# Tuning a nanobody against pantoate--beta-alanine ligase

The surface this nanobody covers on pantoate--beta-alanine ligase from Hyphomonas sp. is a patch of beta strands and an adjoining loop. Aliphatic side chains and a tyrosine share it with a few charged residues.

The target sequence, which may be just one domain of the enzyme: RRAAGAMFAALHRASVRLSQGALPSDVRPEAEAHLLRSGFRSVDYVALVDQDTLAALPDDAPIPPGTARLLGAAWLGRTRLIDNLSVTR

The starting nanobody: QVQLVESGGGLVQPGGSLRLSCAASGFTSDSDAMGWFRQDPGKEREFVAALRLVGDLTAYADSVKGRFTISRDNAKNTLYLQMNNPKPEDTAVYYCARARGFKNPTRASNYDYWGQGTQVTVSS

Structure prediction before any mutation:
């Protein structure tokens, strides 16, 4: 479906914003809104974790230098779609 | 009912290998992390390895990097710890655990479910 590609597009756009220094507290809601506009019924999470510790990164600071992982899950009708990608800064 | 059941512990010689298993049942969330911890008598549980289910991301304590590997078999709902080249200081009771959500999985206090433990003894 066209909306399935939107999961990757939303996460990719978010990853670019984060790599440029945008705050997770701004970027996560943007990604969620992107998914909803694209036809997803609901968003379970858009989460950002440290690749080494696997802990959630703070919302109120730019991601630290190095690699983080952006994780998303959302419902397209009755189908739950999950994706993830690296964010390097 | 949610359950974690460890198996595969026992006696191993230094330089050998041992694989621990953790059978998980009753869990449905992929936002969780699973981990292995170990404990000597009289001490706090020590982080060994963790796996975040989304993306199969892994983390290891420095003391085990390059020797131990955490993995899972999604079809069998089983978590593994492959222990290669074990040392006498790896002797401990090993616990499987599961943490809900995106809490830091290297901290024992963040884990909501624990197995019974399995003894690993590395001969000196």
């Amino acid at each position: 479906r066209r909306a399935a590609g939107a999961m990757f597009a939303a996460l990719h756009r978010a990853s670019v914003r984060l790599s440029q220094g945008a705050l997770p507290s701004d970027v996560r809601p943007e990604a969620e809104a992107h998914l909803l506009r694209s036809g997803f019924r609901s968003v379970d999470y858009v989460a950002l974790v440290d690749q080494d510790t696997l802990a959630a990164l703070p919302d109120d600071a730019p991601i630290p230098p190095g690699t983080a992982r952006l994780l998303g899950a959302a419902w397209l009708g009755r189908t739950r779609l999950i994706d993830n990608l690296s964010v390097t800064r | 009912q949610v359950q974690l059941v460890e198996s595969g512990g026992g006696l191993v010689q230094p330089g050998g290998s041992l694989r621990l298993s953790c059978a998980a049942s009753g869990f449905t969330s992929d936002s969780d992390a699973m981990g292995w911890f170990r404990q000597d008598p009289g001490k706090e549980r020590e982080f060994v390895a963790a796996l975040r289910l989304v993306g199969d991301l892994t983390a290891y304590a420095d003391s085990v990097k390059g020797r131990f590997t955490i993995s899972r078999d999604n079809a069998k709902n089983t978590l593994y710890l492959q222990m290669n080249n074990p040392k006498p200081e790896d002797t401990a009771v090993y616990y499987c655990a599961r943490a809900r959500g995106f809490k830091n999985p290297t901290r024992a206090s963040n884990y909501d479910y624990w197995g019974q433990g399995t003894q690993v003894t590395v001969s000196s």

Residues are numbered sequentially along each chain, not by an antibody scheme. Every structure and binding outcome here is a prediction from a modeled interface, not a measurement.

At the start, the binder's CDR1 sits by target Y45 and R80, CDR2 lies over target L54, R69 and L71, and CDR3 spans from target Y45 to the loop at L54 to A56. Each step makes one or more replacements in the baseline, the best design so far.

## Step 1: D30L and F102W

Binder D30, in CDR1, hydrogen-bonds to target Y45 and forms a salt bridge with R80. Binder F102, in CDR3, rests against target Y45, A47 and L71 and shares a backbone hydrogen bond with A56.

The pair is predicted to destabilize the complex severely, so the baseline stays. No reliable binding geometry emerges. Lost charge pairing, added bulk or both could be responsible.

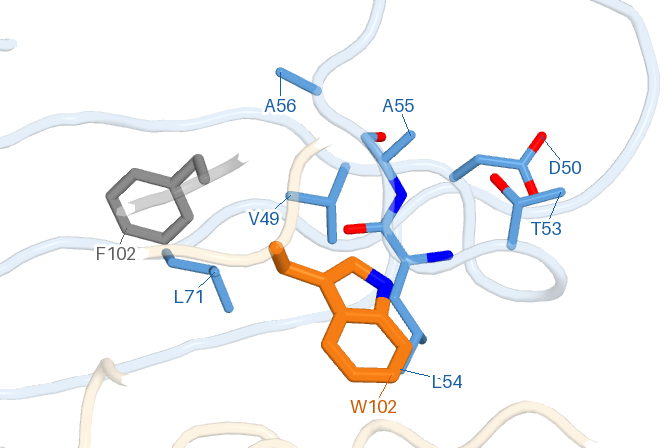
F102W, laid onto the earlier pose near target V49, L54, A56 and L71, with the old side chain gray, the new one orange and target residues blue. Dashes in these pictures mark polar contacts in a single prediction; the text goes by what most predictions agree on, which may be fewer bonds.

## Step 2: L51Y, V54E and F102L

In the binder's CDR2, L51 only grazes target L54, while V54 leans on target L71. Binder F102 covers target Y45, A47 and L71.

This variant is predicted to bind much worse and is dropped. It cannot be placed with confidence. A charge beside a leucine and the loss of an aromatic ring are both plausible costs, but neither is tested alone.

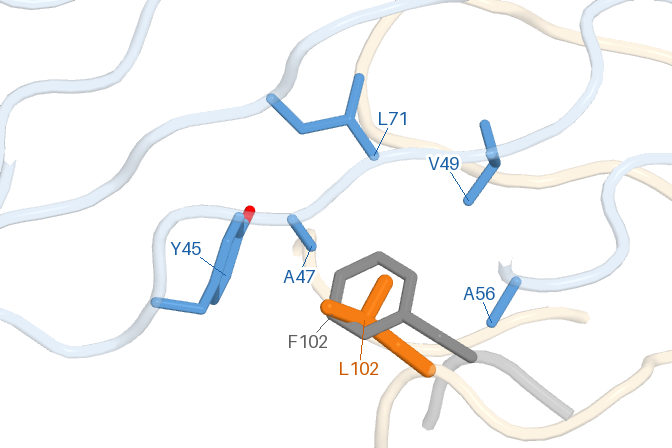
F102L beside target Y45, A47, V49, A56 and L71.

## Step 3: S31D

Binder S31, in CDR1, lies against target Y45.

Aspartate here is predicted to bind worse, and the baseline holds. D31 still touches Y45, and binder V54 picks up target I82. However, binder D30 loses its hydrogen bond to Y45, and binder R52 loses its bond to the target L54 backbone. In this setting, the new charge seems to disturb existing bonds without finding a partner.

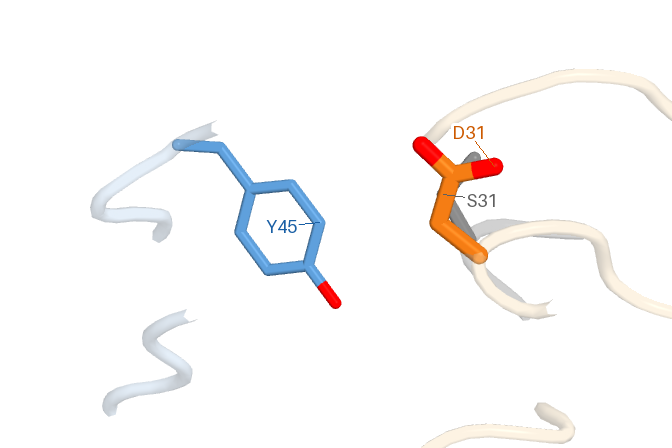
S31D next to target Y45.

## Step 4: T106R

Binder T106, in CDR3, just brushes target T53.

Predicted binding is essentially unchanged, so the replacement is not adopted. The longer arginine settles against T53, but that contact at the interface's edge apparently adds little by itself.

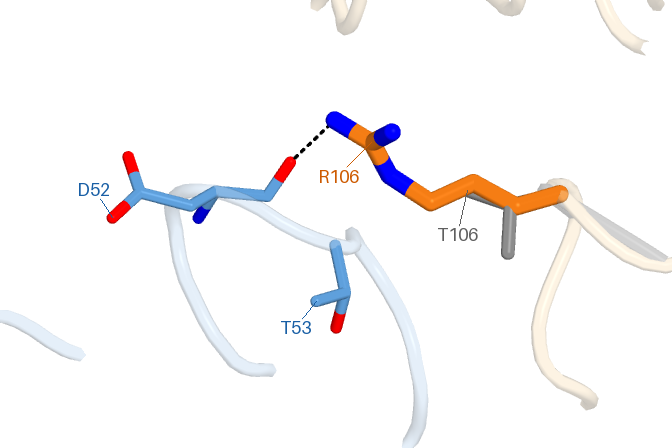
T106R near target D52 and T53.

## Step 5: R52V, G55N and P105V

Binder R52, in CDR2, hydrogen-bonds to the backbone of target L54. Binder G55 skims target N84, and binder P105, in CDR3, sits on target L54.

Together these are predicted to destabilize the complex, and none is kept. Both new valines contact target L54, and V105 adds packing and a backbone hydrogen bond with target T53. Binder N55 hardly reaches the target. Meanwhile, binder S31 and F102 leave target Y45, and binder V54 leaves L71. Gains along the loop may come at the expense of the strands.

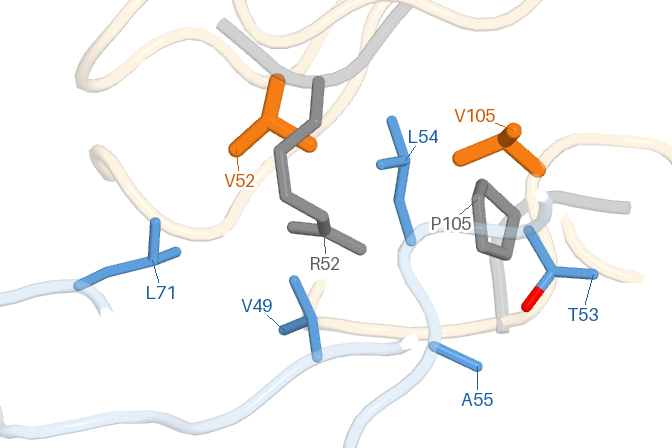
P105V and R52V around target T53, L54, A55 and L71.

## Step 6: F102W

This time the only replacement is at binder F102, the ring over target Y45, A47 and L71.

Tryptophan is predicted to bind worse, so phenylalanine remains. W102 keeps that packing and extends to target V49, but the backbone bond to A56 disappears, as does binder S31's contact with Y45. The double ring probably fits only by nudging its surroundings. The milder loss than in step 1 suggests that D30L also contributed there.

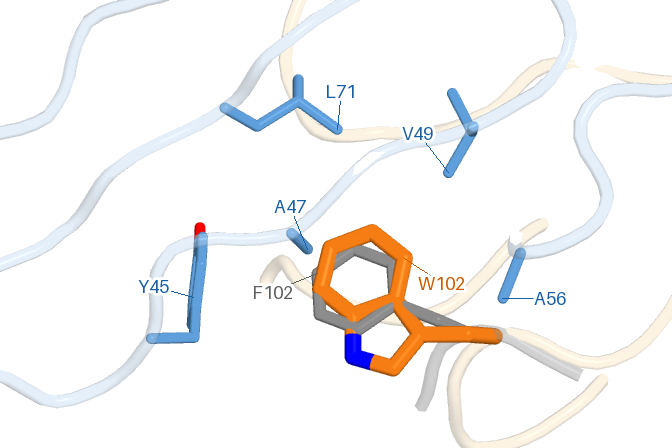
F102W among target Y45, A47, V49, A56 and L71.

## Step 7: L51P

Binder L51 has only a glancing contact with target L54.

Proline is predicted to destabilize the complex sharply and is discarded. No dependable pose is found. So faint a contact cannot explain the loss; more likely, proline distorts the backbone leading into CDR2.

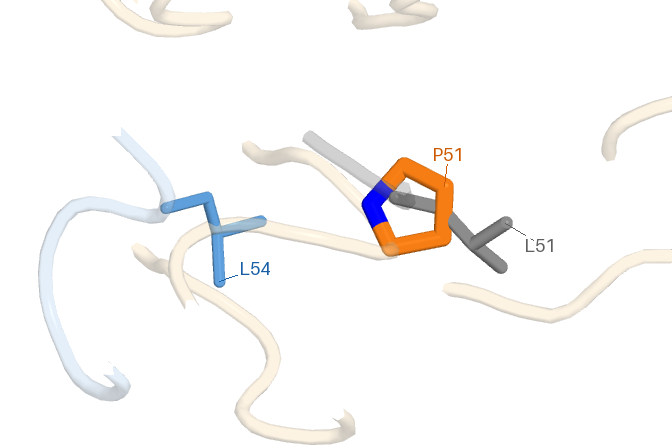
L51P, laid onto the earlier pose near target L54.

## Step 8: L57P

Binder L57, in CDR2, nestles against target L54 and R69.

The variant is predicted to bind worse, leaving the baseline in place. P57 touches the same two residues, and binder R52 even gains packing with target L54. The contacts don't explain this result, though proline may constrain the loop awkwardly.

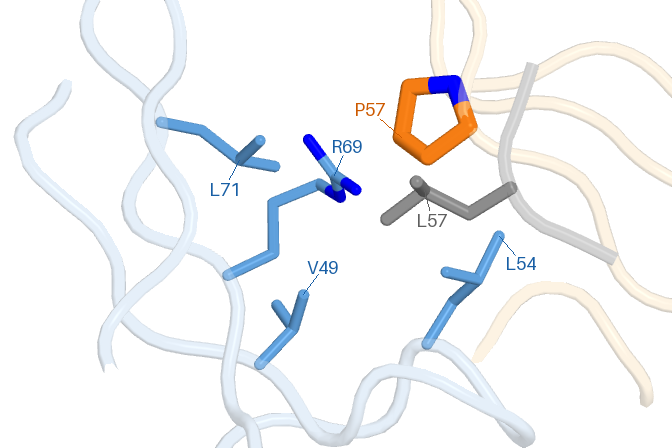
L57P near target V49, L54, R69 and L71.

## Step 9: R52P and F102I

Binder R52 bonds to the target L54 backbone, and binder F102 lies across target Y45, A47 and L71.

Both are set aside, as the pair is predicted to bind far worse. The binder's position becomes uncertain. Proline could bend CDR2, and branched isoleucine may substitute poorly for a flat ring, but their effects cannot be separated.

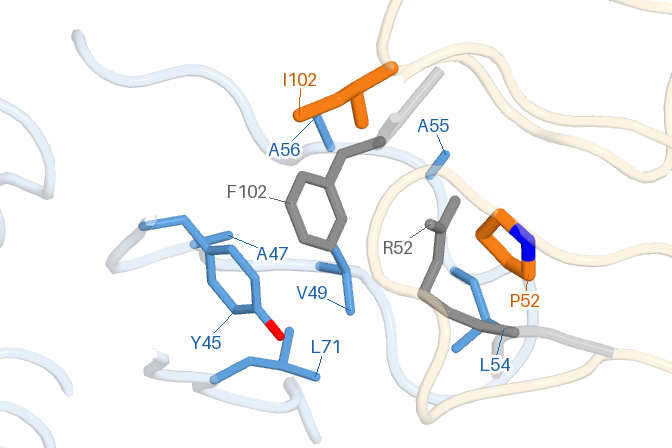
F102I and R52P near target Y45, A47, L54 and L71.

## Step 10: S31D, R52L and T106R

Binder S31 touches target Y45, binder R52 bonds to the target L54 backbone, and binder T106 grazes target T53.

This combination is predicted to stabilize the complex and becomes the baseline. D31 now hydrogen-bonds to target Y45, in place of binder D30, while pairing with R80 and touching I82. Binder L52 meets target L54, and binder R106 both rests on target T53 and bonds to its backbone. Binder V54 and F102 also gain target I82 and V49, respectively.

Alone, S31D hurt and T106R was neutral. Perhaps leucine at 52 lets the binder seat so that D31 finds its partners, but R52L is never tested by itself.

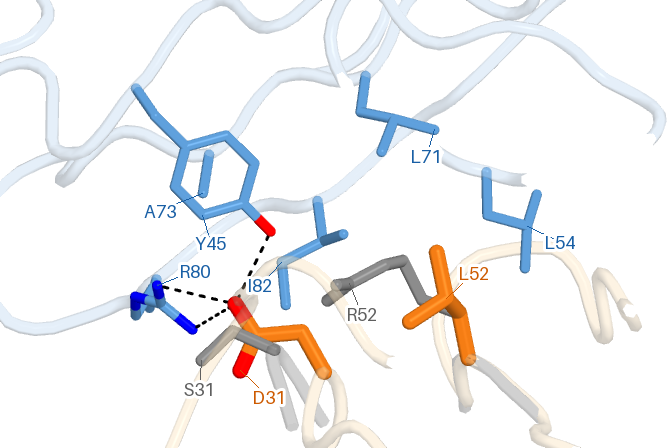
S31D and R52L near target Y45, L54, R80 and I82, with the old binder laid onto the new pose.

## Step 11: G55S and L57K

Binder G55 lies at the fringe of target N84, and binder L57 contacts target L54 and R69.

The pair is predicted to bind much worse and goes no further. S55 still barely reaches N84. K57 trades its packing for target Q51 and puts a positive charge near R69, while binder V54 loses target L71. Repulsion and lost hydrophobic contact are likely causes, although removing a flexible glycine may matter too.

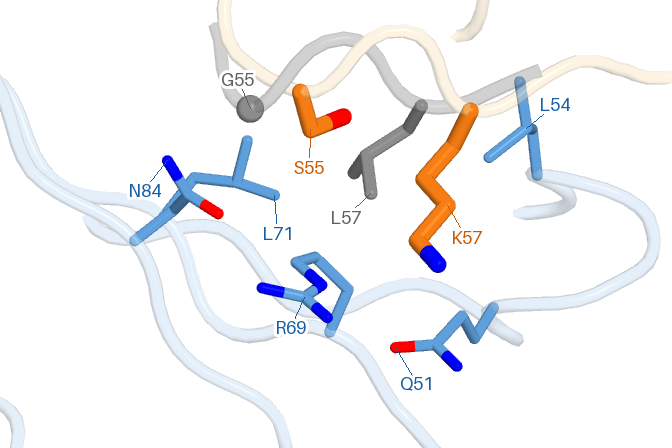
L57K and G55S near target Q51, L54, R69 and N84.

## Step 12: L52Q, F102M and R106F

Binder L52 sits on target L54, binder F102 covers target Y45, A47, V49 and L71, and binder R106 engages target T53.

The trio is predicted to destabilize the complex heavily, so the baseline stands. No convincing pose remains. Three contact points change at once, obscuring the cause, though every variant so far without an aromatic ring at 102 has fared this way.

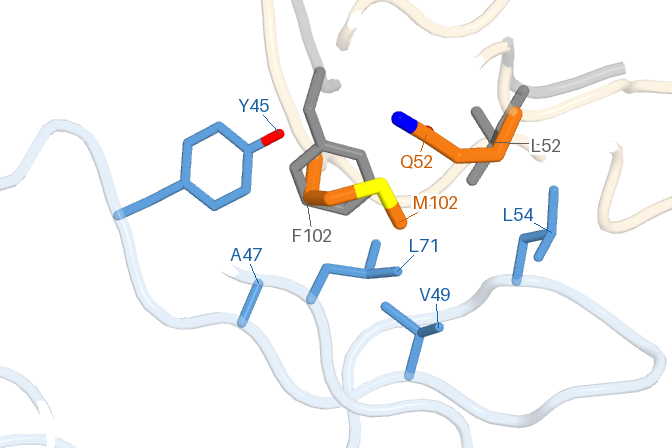
F102M and L52Q near target Y45, A47, V49, L54 and L71.

## Step 13: D31R

Binder D31 hydrogen-bonds to target Y45, pairs with R80 and touches I82.

Reversing the charge is predicted to bind worse, and aspartate stays. R31 finds a salt bridge and a hydrogen bond with target D44, but sits near the like-charged R80. Binder D30 regains target Y45, while binder L52, V54 and F102 each lose a hydrophobic contact. The new bridge apparently does not cover those costs.

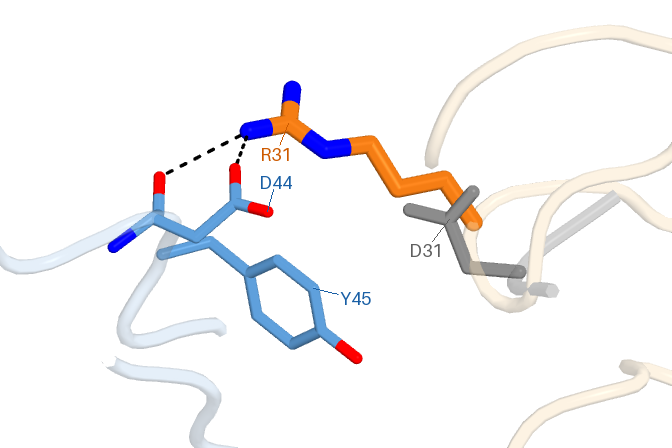
D31R by target D44 and Y45, with the old binder laid onto the new pose.

## Step 14: V54I

Binder V54 now rests against target L71, I82 and N84.

Isoleucine is predicted to bind better and joins the baseline. I54 keeps L71 and I82 but not N84. No new partner explains the gain; the extra carbon may simply fill the space between two hydrophobic side chains more snugly.

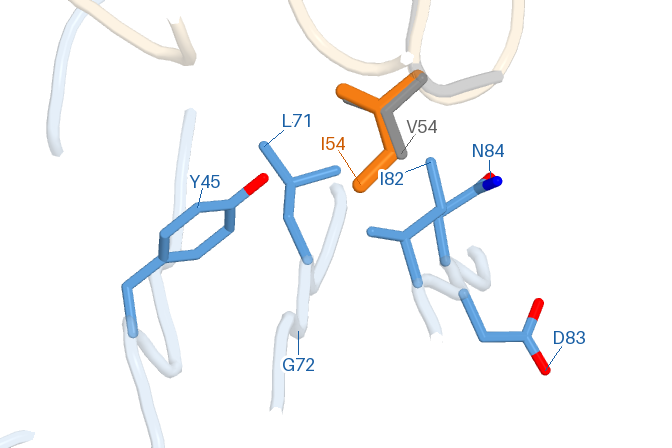
V54I among target L71, I82, D83 and N84.

## Step 15: D31G and P105G

Binder D31 links to target Y45 and R80, and binder P105 lies on target L54.

The two glycines are predicted to destabilize the complex and are not retained. G31 makes no lasting contact, and G105 swaps packing for a backbone hydrogen bond with target L54. The binder shifts, with its I54 leaving target L71 and its F102 leaving A47. Both side chains may help hold the pose.

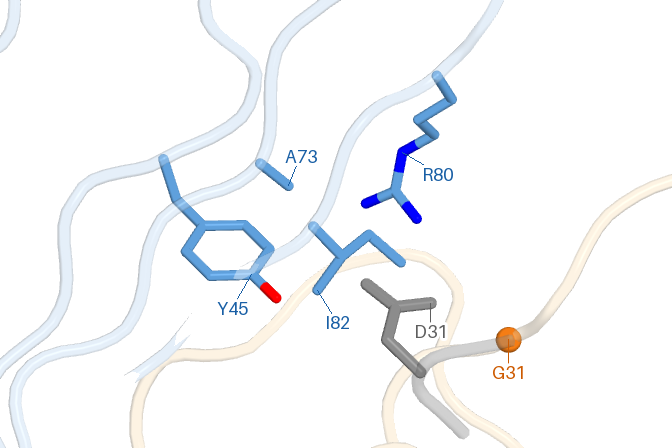
D31G near target Y45, A73, R80 and I82.

## Step 16: D30E and P105V

Binder D30 forms a salt bridge with target R80 and touches I82. Binder P105 contacts target L54.

With both replacements, the design is predicted to bind worse, so the baseline is unchanged. E30 keeps its charge but misses R80 and barely reaches I82, while V105 still meets target L54. The longer acid may be poorly positioned, or CDR3 may miss proline's rigidity.

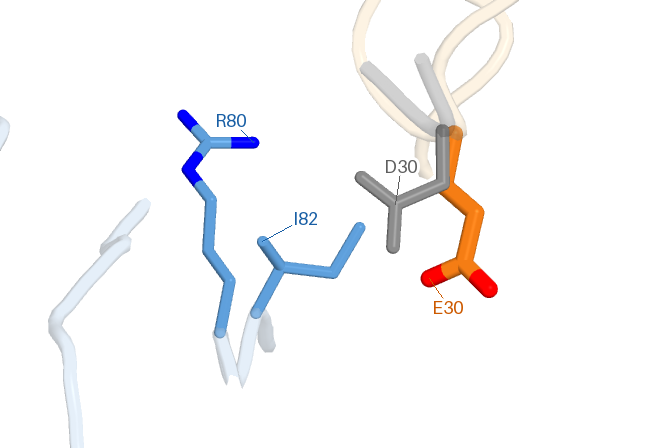
D30E beside target R80 and I82.

## Step 17: F102Y and N104G

Binder F102 covers target Y45, A47, V49 and L71. Nearby in CDR3, binder N104 has no persistent target contact.

These replacements are predicted to stabilize the complex, and both enter the baseline. Y102 preserves the ring's packing and hydrogen-bonds to the backbone of target L54 and A56, while G104 stays clear of the target. The gain comes despite losing binder D30's bridge to target R80 and binder R106's bond to T53. Tyrosine's hydroxyl is a plausible reason, though glycine could also help the loop settle.

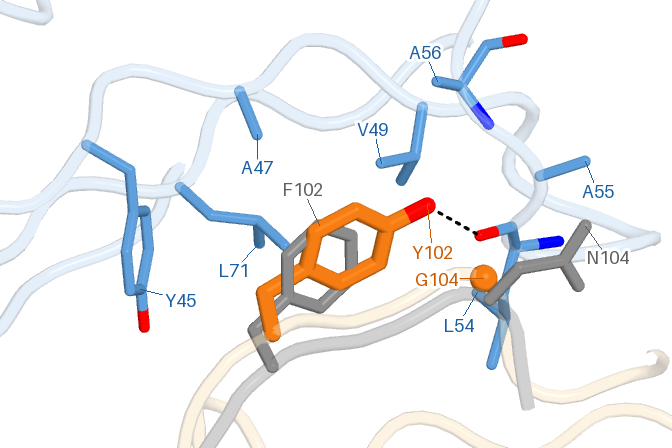
F102Y and N104G near target Y45, A47, V49, L54, A56 and L71.

## Step 18: P105L

Binder P105 rests on target L54.

Leucine is predicted to bind far worse, so proline stays. L105 still touches target L54, and binder R106 regains its hydrogen bond to T53. Yet R106 loses its packing there, binder L52 leaves target L54, and binder I54 leaves I82. Proline probably holds CDR3 in a shape that lets these other residues seat.

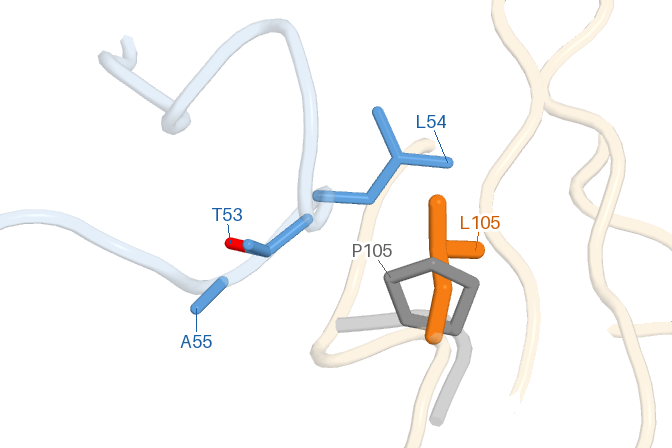
P105L near target T53, L54 and A55.

## What this target wants from a binder

The best design is the baseline from step 17, carrying S31D, R52L, V54I, F102Y, N104G and T106R. It has a confidently modeled interface and is predicted to bind far better than the start.

Its sequence: QVQLVESGGGLVQPGGSLRLSCAASGFTSDDDAMGWFRQDPGKEREFVAALLLIGDLTAYADSVKGRFTISRDNAKNTLYLQMNNPKPEDTAVYYCARARGYKGPRRASNYDYWGQGTQVTVSS

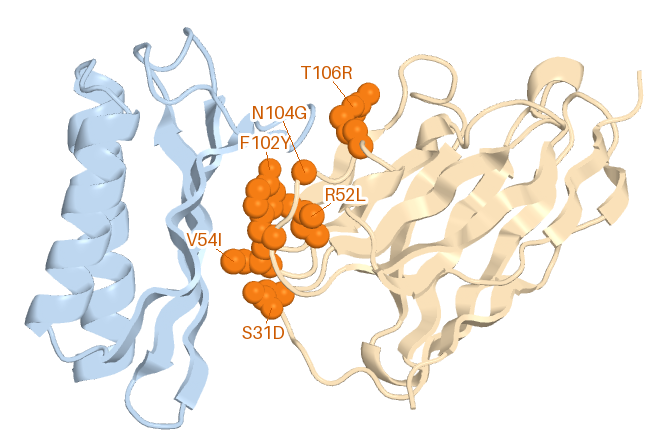
The whole final complex, with the target pale blue, the binder pale orange and side chains that differ from the start as orange spheres.

The predictions favor a single aromatic ring at binder position 102, over target Y45, A47, V49 and L71, with tyrosine also bonding to the loop backbone. Around it they favor hydrophobic side chains: binder I54 against target L71 and I82, and binder L52, L57, A59 and P105 around target L54. At one edge, binder D31 pairs with target Y45 and R80, though it is favored only alongside other replacements. At the other, binder R106 offers a modest contact with target T53.

They disfavor positive charge near target R69 or R80, tryptophan at binder 102, proline at binder 51 or 57, and leucine at binder 105. Every variant with a nonaromatic residue at 102, or without proline at 105, also fares worse, although most carry other replacements. Throughout, a new contact is worth little if it comes with the loss of packing elsewhere.